The starting design is a 66-residue helical minibinder that lies against a largely helical face of its target, a VapC family toxin from a type II toxin-antitoxin system of Paracoccaceae.

Target sequence: MRILVDTQALLWWLMDSERLGAKARRIFVSDEPVVSPVVLWEIAIKASLGKLSADVSEVSRVIAEQGLERLGISDRHMTSLQALPFHHRDPFDRMLIAQSEAEAMPLLTSDAKIARYGIAILDSTQ

Starting binder: KKMTKEDMRDAVEENPDTAVRYLAQGEEKVAIVLGAYWIALASDNDDPDDEEEADEAFDKLLGEYQ

Folding the sequences together gives this model.
């Protein structure tokens, strides 16, 4: 099953963090995790601001080595984004929500505020 | 007409999706600067370093085009 992952879930997986729940770990092992460009973009920005200790080149390399699927940004994704209500203002999350809706993929996240959009959510802490 | 620091800050404050639209168009450097201003605007701490880092990213972007 293709499952779109948010930035936090990906980082917890790559860092082998205990914060990532056992079910979420099985998603990375046994399902088809999908990585959006906005995830790498968020990592790059936060690293440049000193808010995140991560190397984008290393993250990109490990994504490739583990065979994680990369998703592009399509016109359908932008159309879905334009139609999203502003229940949440974080543009990284908003694009992931739009892509989850457009591609009919569940979103792996720990952010409870995303539930207001009515998309299929998998809790990354479980 | 070139965007100023204030233009970028105002753009993301008005519509945070602006940064993602630039990313989708392949304007990665502009998207990074806009994303940095979004993070600075969204910060709850009183740390002025977040806006200073966004201003520095903007200056790098313009310096590369001058």
């Amino acid at each position: 099953m293709r499952i779109l992952v948010d930035t936090q879930a990906l980082l917890w997986w790559l860092m082998d963090s205990e914060r990532l729940g056992a079910k979420a770990r099985r998603i990375f092992v046994s399902d088809e995790p999908v990585v959006s460009p906005v995830v790498l973009w968020e990592i790059a920005i936060k690293a440049s601001l000193g808010k995140l200790s991560a190397d984008v080149s290393e993250v990109s390399r490990v994504i490739a080595e583990q065979g994680l699927e990369r998703l592009g940004i399509s016109d359908r994704h932008m159309t879905s984004l334009q139609a999203l209500p502003f229940h949440h203002r974080d543009p990284f999350d908003r694009m992931l929500i739009a892509q989850s809706e457009a591609e009919a993929m569940p979103l792996l996240t720990s952010d409870a505020k995303i539930a207001r959009y009515g998309i299929a959510i998998l809790d990354s802490t479980q | 007409k070139k965007m100023t620091k204030e233009d970028m800050r105002d753009a993301v404050e008005e519509n945070p999706d602006t940064a993602v639209r630039y990313l989708a168009q392949g304007e990665e450097k502009v998207a990074i600067v806009l994303g940095a201003y979004w993070i600075a605007l969204a910060s709850d701490n009183d740390d002025p370093d977040d806006e200073e880092e966004a201003d520095e990213a903007f200056d790098k972007l313009l310096g590369e085009y001058q």

Binder helix 2 rests on a hydrophobic patch that includes target W41, I73, L81 and P91. Helix 3 runs across target W41, I45, L49 and F92, and helix 4 reaches target K51. All structures and binding effects here are computed, not measured. Each mutant is built on the current lead, the best design so far, and compared with it.

Can you tell whether N45->E makes this a weaker binder?

Result: Not weaker; it is predicted to be stronger, and becomes the current lead. Neither side chain at this binder loop position makes a lasting contact with the target, so the contacts leave the gain unexplained.

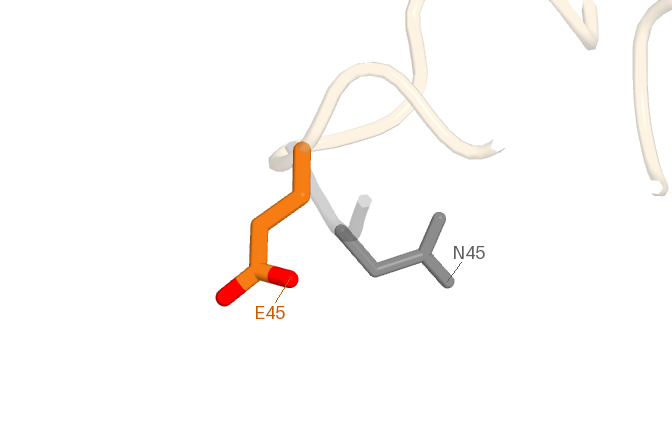
N45->E, with the old side chain in gray overlaid on the new in orange; target residues, blue in close-ups, are too distant to appear. Here and below, any dashes link polar atoms that lie close in one sampled model; some don't hold up in repeat predictions, and the text doesn't count them.

Does D17->E leave the binder's affinity intact?

Result: No, predicted affinity drops sharply. In helix 2, D17 touches target L81 and forms a salt bridge with target R94, whereas the mutant cannot be placed reliably. Since the charge is unchanged, the extra length is the likely problem.

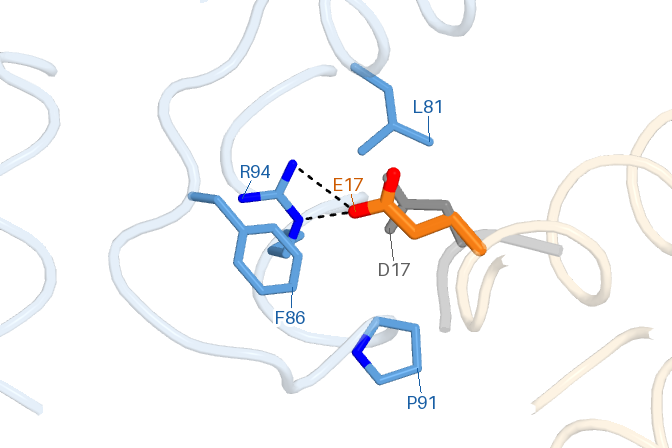
D17->E beside target L81, F86, P91 and R94.

How would you rate N15->Y together with V20->L?

Result: Very harmful to predicted binding, with no dependable pose. Binder loop residue N15 only grazes target F86, while V20 in helix 2 nestles among target W41, L81, P91 and M95. Leucine may overfill that pocket, but neither mutation is tested alone.

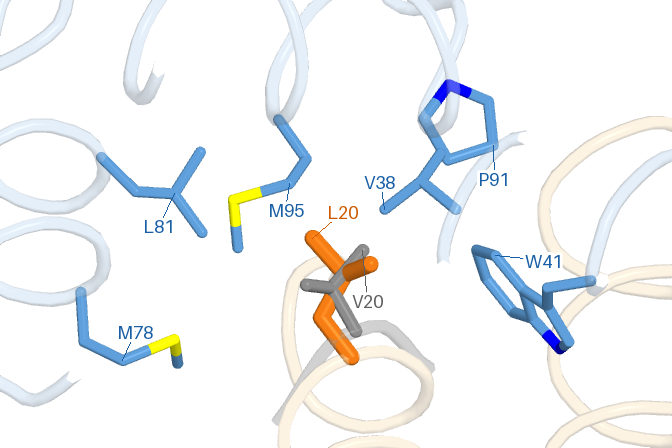
V20->L among target W41, L81, P91 and M95.

Does D10->E make the binder stickier?

Result: No, it is predicted to be about equally sticky, and is not kept. This helix 1 position holds no stable contact before or after. A salt bridge appears between binder E53 and target K51 without evident benefit.

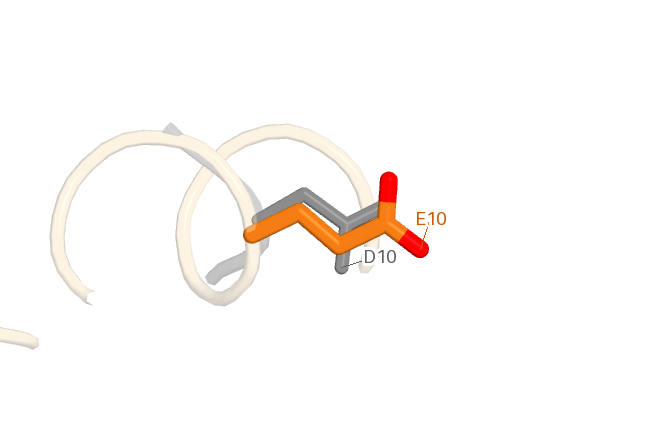
D10->E, with no target residue near enough to draw.

Would you say I32->F weakens binding?

Result: Yes, the mutant is computed to be weaker. I32 in helix 3 leans on target I45, and phenylalanine also reaches target A44 and S48. Meanwhile, target K51 trades binder D50 for E53 as its salt-bridge partner. The ring may touch more yet fit less well.

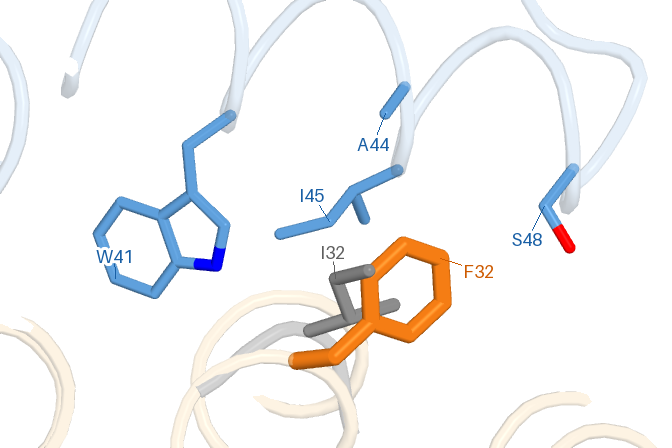
I32->F near target W41, A44, I45 and S48.

Is affinity unchanged by A57->L?

Result: No, predicted affinity actually increases, and the mutation is kept. Alanine in helix 4 has no steady partner, whereas leucine rests against target S48, probably filling a gap at the edge of the interface.

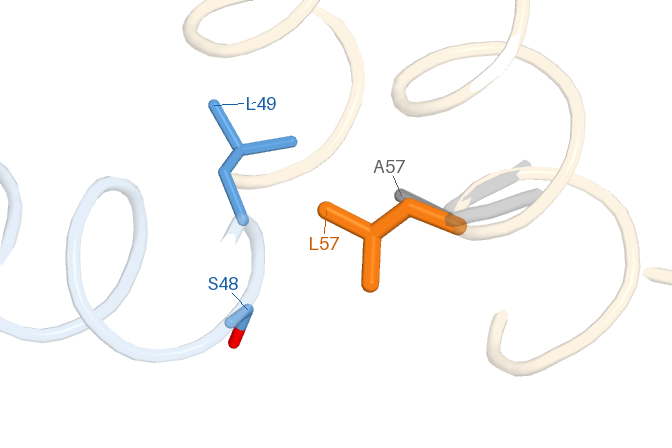
A57->L beside target S48 and L49.

How does G35->P rate as a change to binding?

Result: Very harmful, by prediction. G35 in helix 3 lightly brushes target W41 and I45, and the mutant has no reliable placement. Proline lacks a backbone amide hydrogen and probably distorts this central helix.

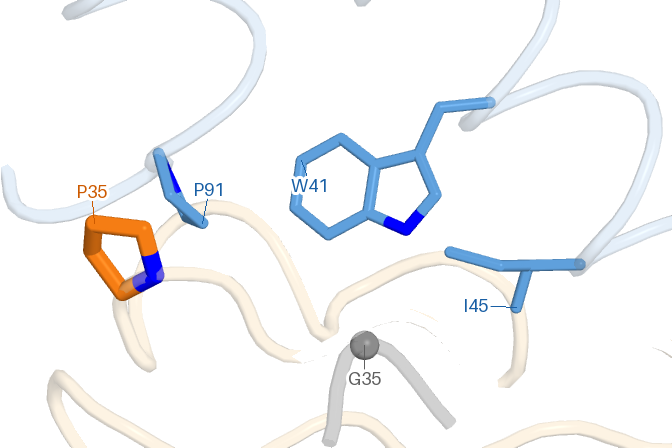
G35->P overlaid on the earlier pose, near target W41, I45 and P91.

Does K60->R make the binder stickier to the target?

Result: Yes, stickier as modelled, so it joins the current lead. K60 in helix 4 makes no lasting contact, but arginine hydrogen-bonds to the backbone of target S48, plausibly helped by its long reach and branched donor group. Binder E53 also gains a salt bridge with target K51.

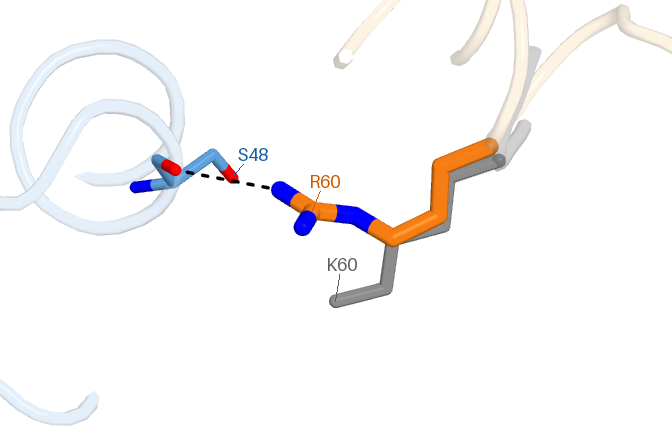
K60->R beside target S48.

Can you tell whether E53->F gives a weaker binder?

Result: Yes, it is predicted to be far weaker. This helix 4 position exchanges its salt bridge with target K51 for packing against target L49. A rigid, bulky ring may suit this spot less well than a flexible, charged side chain.

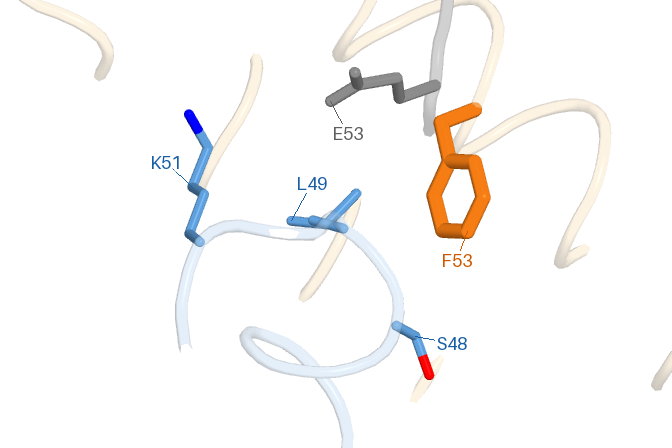
E53->F near target S48, L49 and K51.

Does W38->I leave affinity intact?

Result: No, computed affinity falls steeply. W38 in helix 3 spans target D90, P91 and F92, of which isoleucine reaches only P91. Binder A24 also loses target M78. The broad indole seems to cover a surface that a smaller hydrophobic group cannot.

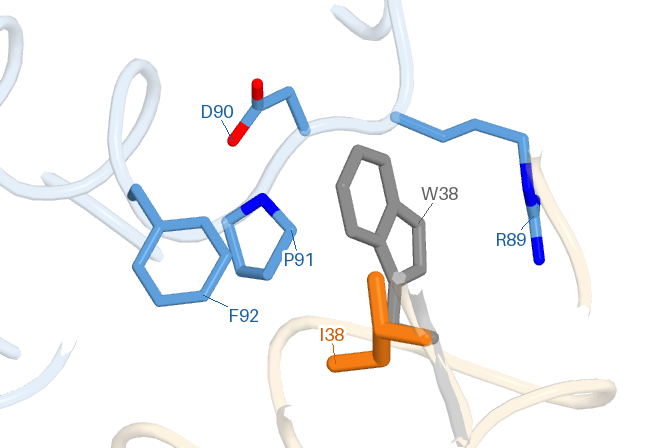
W38->I against target R89, D90, P91 and F92.

How would you rate A36->V?

Result: Very harmful to modelled binding. Both helix 3 side chains touch target L49, but binder A24, I39 and E53 lose their contacts with target M78, K46 and K51, respectively. The branched valine may wedge the surfaces apart.

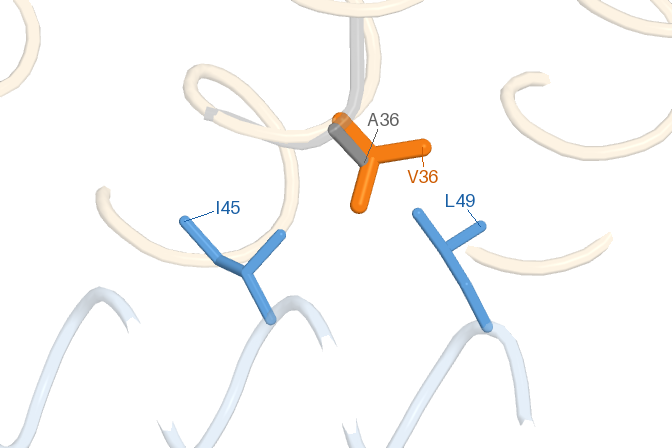
A36->V beside target I45 and L49.

Is the binder stickier with A19->R?

Result: No, it is expected to be much less sticky. A19 in helix 2 sits against target W41, and with arginine no trustworthy pose emerges. There is probably too little room for a long, charged side chain.

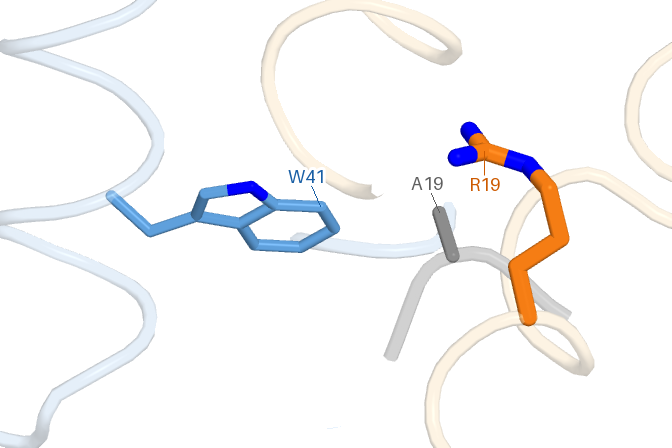
A19->R overlaid on the earlier pose, beside target W41.

Would you say L57->F makes a weaker binder?

Result: Yes, a far weaker one by prediction. The ring in helix 4 keeps target S48 and adds target L49, but binder A36 loses that same leucine and binder E53 loses its salt bridge to target K51. Leucine apparently fills a space that alanine leaves empty and phenylalanine crowds.

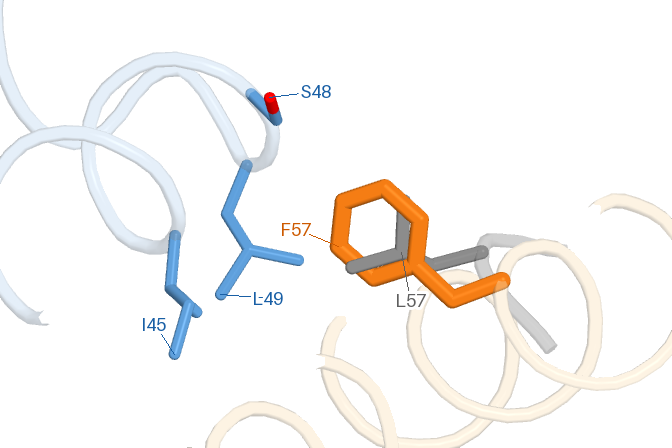
L57->F near target I45, S48 and L49.

Does affinity stay intact with I32->T?

Result: No, predicted affinity drops heavily. Threonine in helix 3 still touches target I45 and adds a hydrogen bond to target W41, but binder A31 loses its backbone hydrogen bond to that tryptophan. Binder V20 and L23 also lose target M78 and V38, respectively. The hydroxyl may compete for the tryptophan and disturb nearby packing.

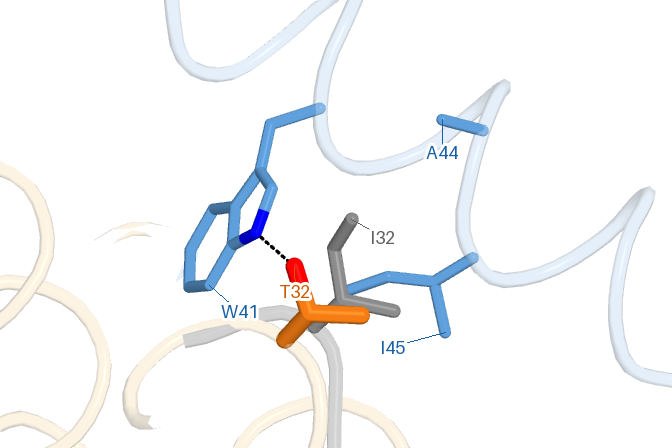
I32->T near target W41, A44 and I45.

How do E13->H and A31->G rate together?

Result: Very harmful to computed binding. Binder position 13 in helix 1 keeps its backbone hydrogen bond to target R89, while position 31 in helix 3 loses both packing and hydrogen bonding with target W41. Binder A19 loses that tryptophan too, V20 shifts from target M78 and L81 toward target F92, and binder I39 and S43 pick up target K51. Glycine may loosen the helix, though the pair does not isolate its effect.

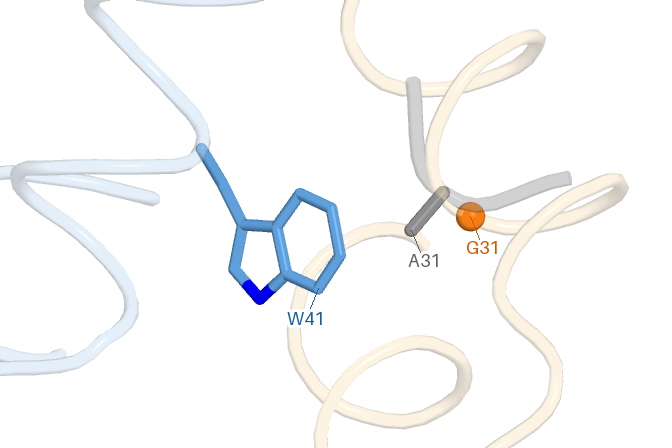
A31->G beside target W41.

Do D46->A and E53->K make the binder stickier?

Result: Yes, it is predicted to be stickier, and both are carried forward. Binder loop position 46 has no steady partner either way. In helix 4, K53 gives up the salt bridge to target K51 but lies along target L49 and hydrogen-bonds to its backbone. Binder E45 gains a salt bridge with target K46 and a backbone hydrogen bond to target K51, and binder P16 meets target F86. Either mutation could be responsible.

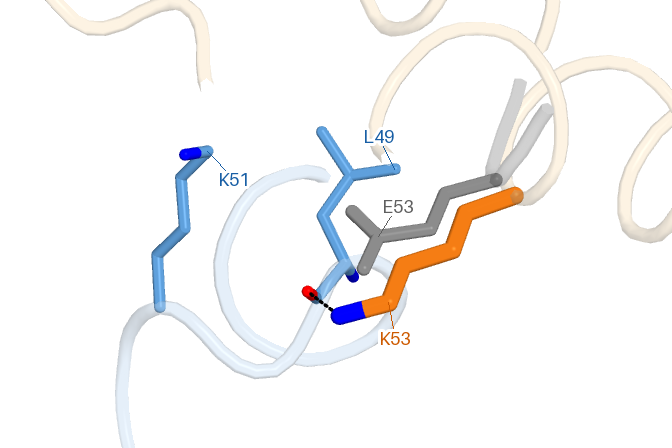
E53->K beside target L49 and K51.

Can you tell whether G63->P weakens binding?

Result: Not weaker; stronger, in fact, as modelled, and it enters the current lead. This binder loop position has no lasting target contact in either form, so the contacts offer no explanation. Proline might stiffen the loop.

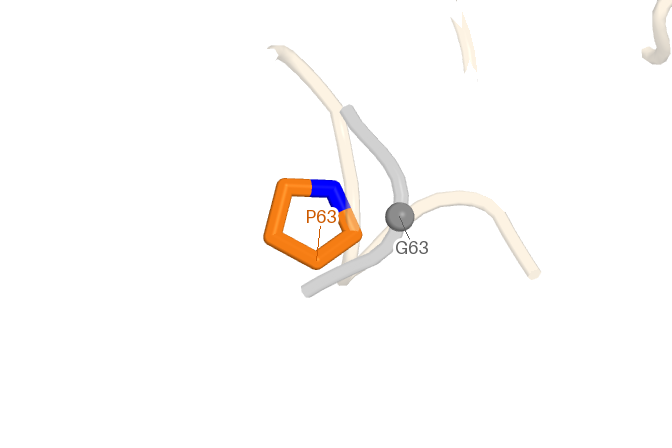
G63->P, with no target residue near enough to draw.

Do E13->N and D50->E leave affinity intact?

Result: No, predicted affinity drops. Binder position 13 only skims target R89 before and after, and E50 in helix 4 keeps the salt bridge with target K51 while adding packing. Binder E45 replaces D47 in a salt bridge to that lysine, losing its backbone hydrogen bond there and its bridge to target K46. The rearranged charge network may be the cost, but the mutations are not separated.

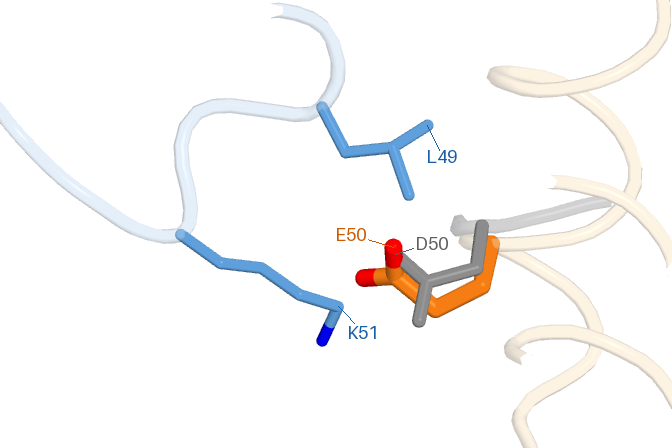
D50->E beside target L49 and K51.

How would you rate D47->W?

Result: Neutral for predicted binding, so the current lead stands. This binder loop position swaps a salt bridge with target K51 for packing against target G50 and K51, while binder E13, E14 and W38 gain contacts with target R89. The gains and the loss may roughly cancel.

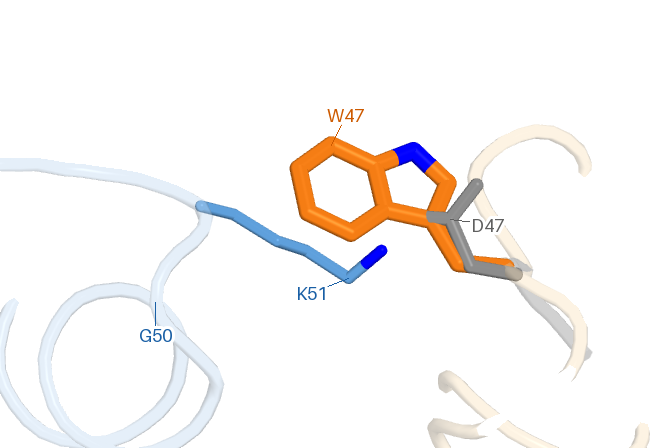
D47->W beside target G50 and K51.

The best design overall carries N45->E, D46->A, E53->K, A57->L, K60->R and G63->P. It is predicted to bind far better than the start, with a confidently modelled interface.

Final binder: KKMTKEDMRDAVEENPDTAVRYLAQGEEKVAIVLGAYWIALASDEADPDDEEKADELFDRLLPEYQ

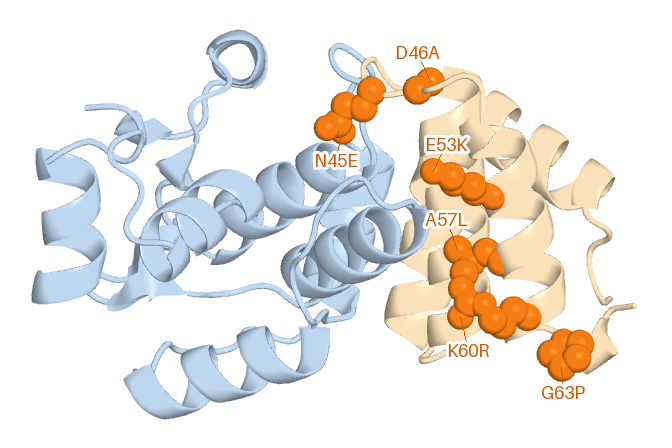
The final complex, with the target pale blue, the binder pale orange and side chains that differ from the start as orange spheres.

The predictions favor a closely fitted hydrophobic core around target W41, I45, L49 and P91. On the binder, that means small residues at A19, G35 and A36, a medium aliphatic side chain at I32 and a broad aromatic at W38, with the short acid D17 facing target R94. Binder V20 and A31 also appear worth keeping, although that evidence comes from double mutants.

At the rim, they favor acidic binder residues at 45 and 50 near target K46 and K51, leucine at 57 against target S48, and lysine at 53 along target L49, tested together with alanine at 46. Binder R60 and P63 are favored too, though neither holds a steady contact in the final complex. The predictions argue against extra bulk in snug sites, phenylalanine at binder positions 32, 53 or 57, a polar threonine at 32, a smaller side chain at 38 and proline within helix 3.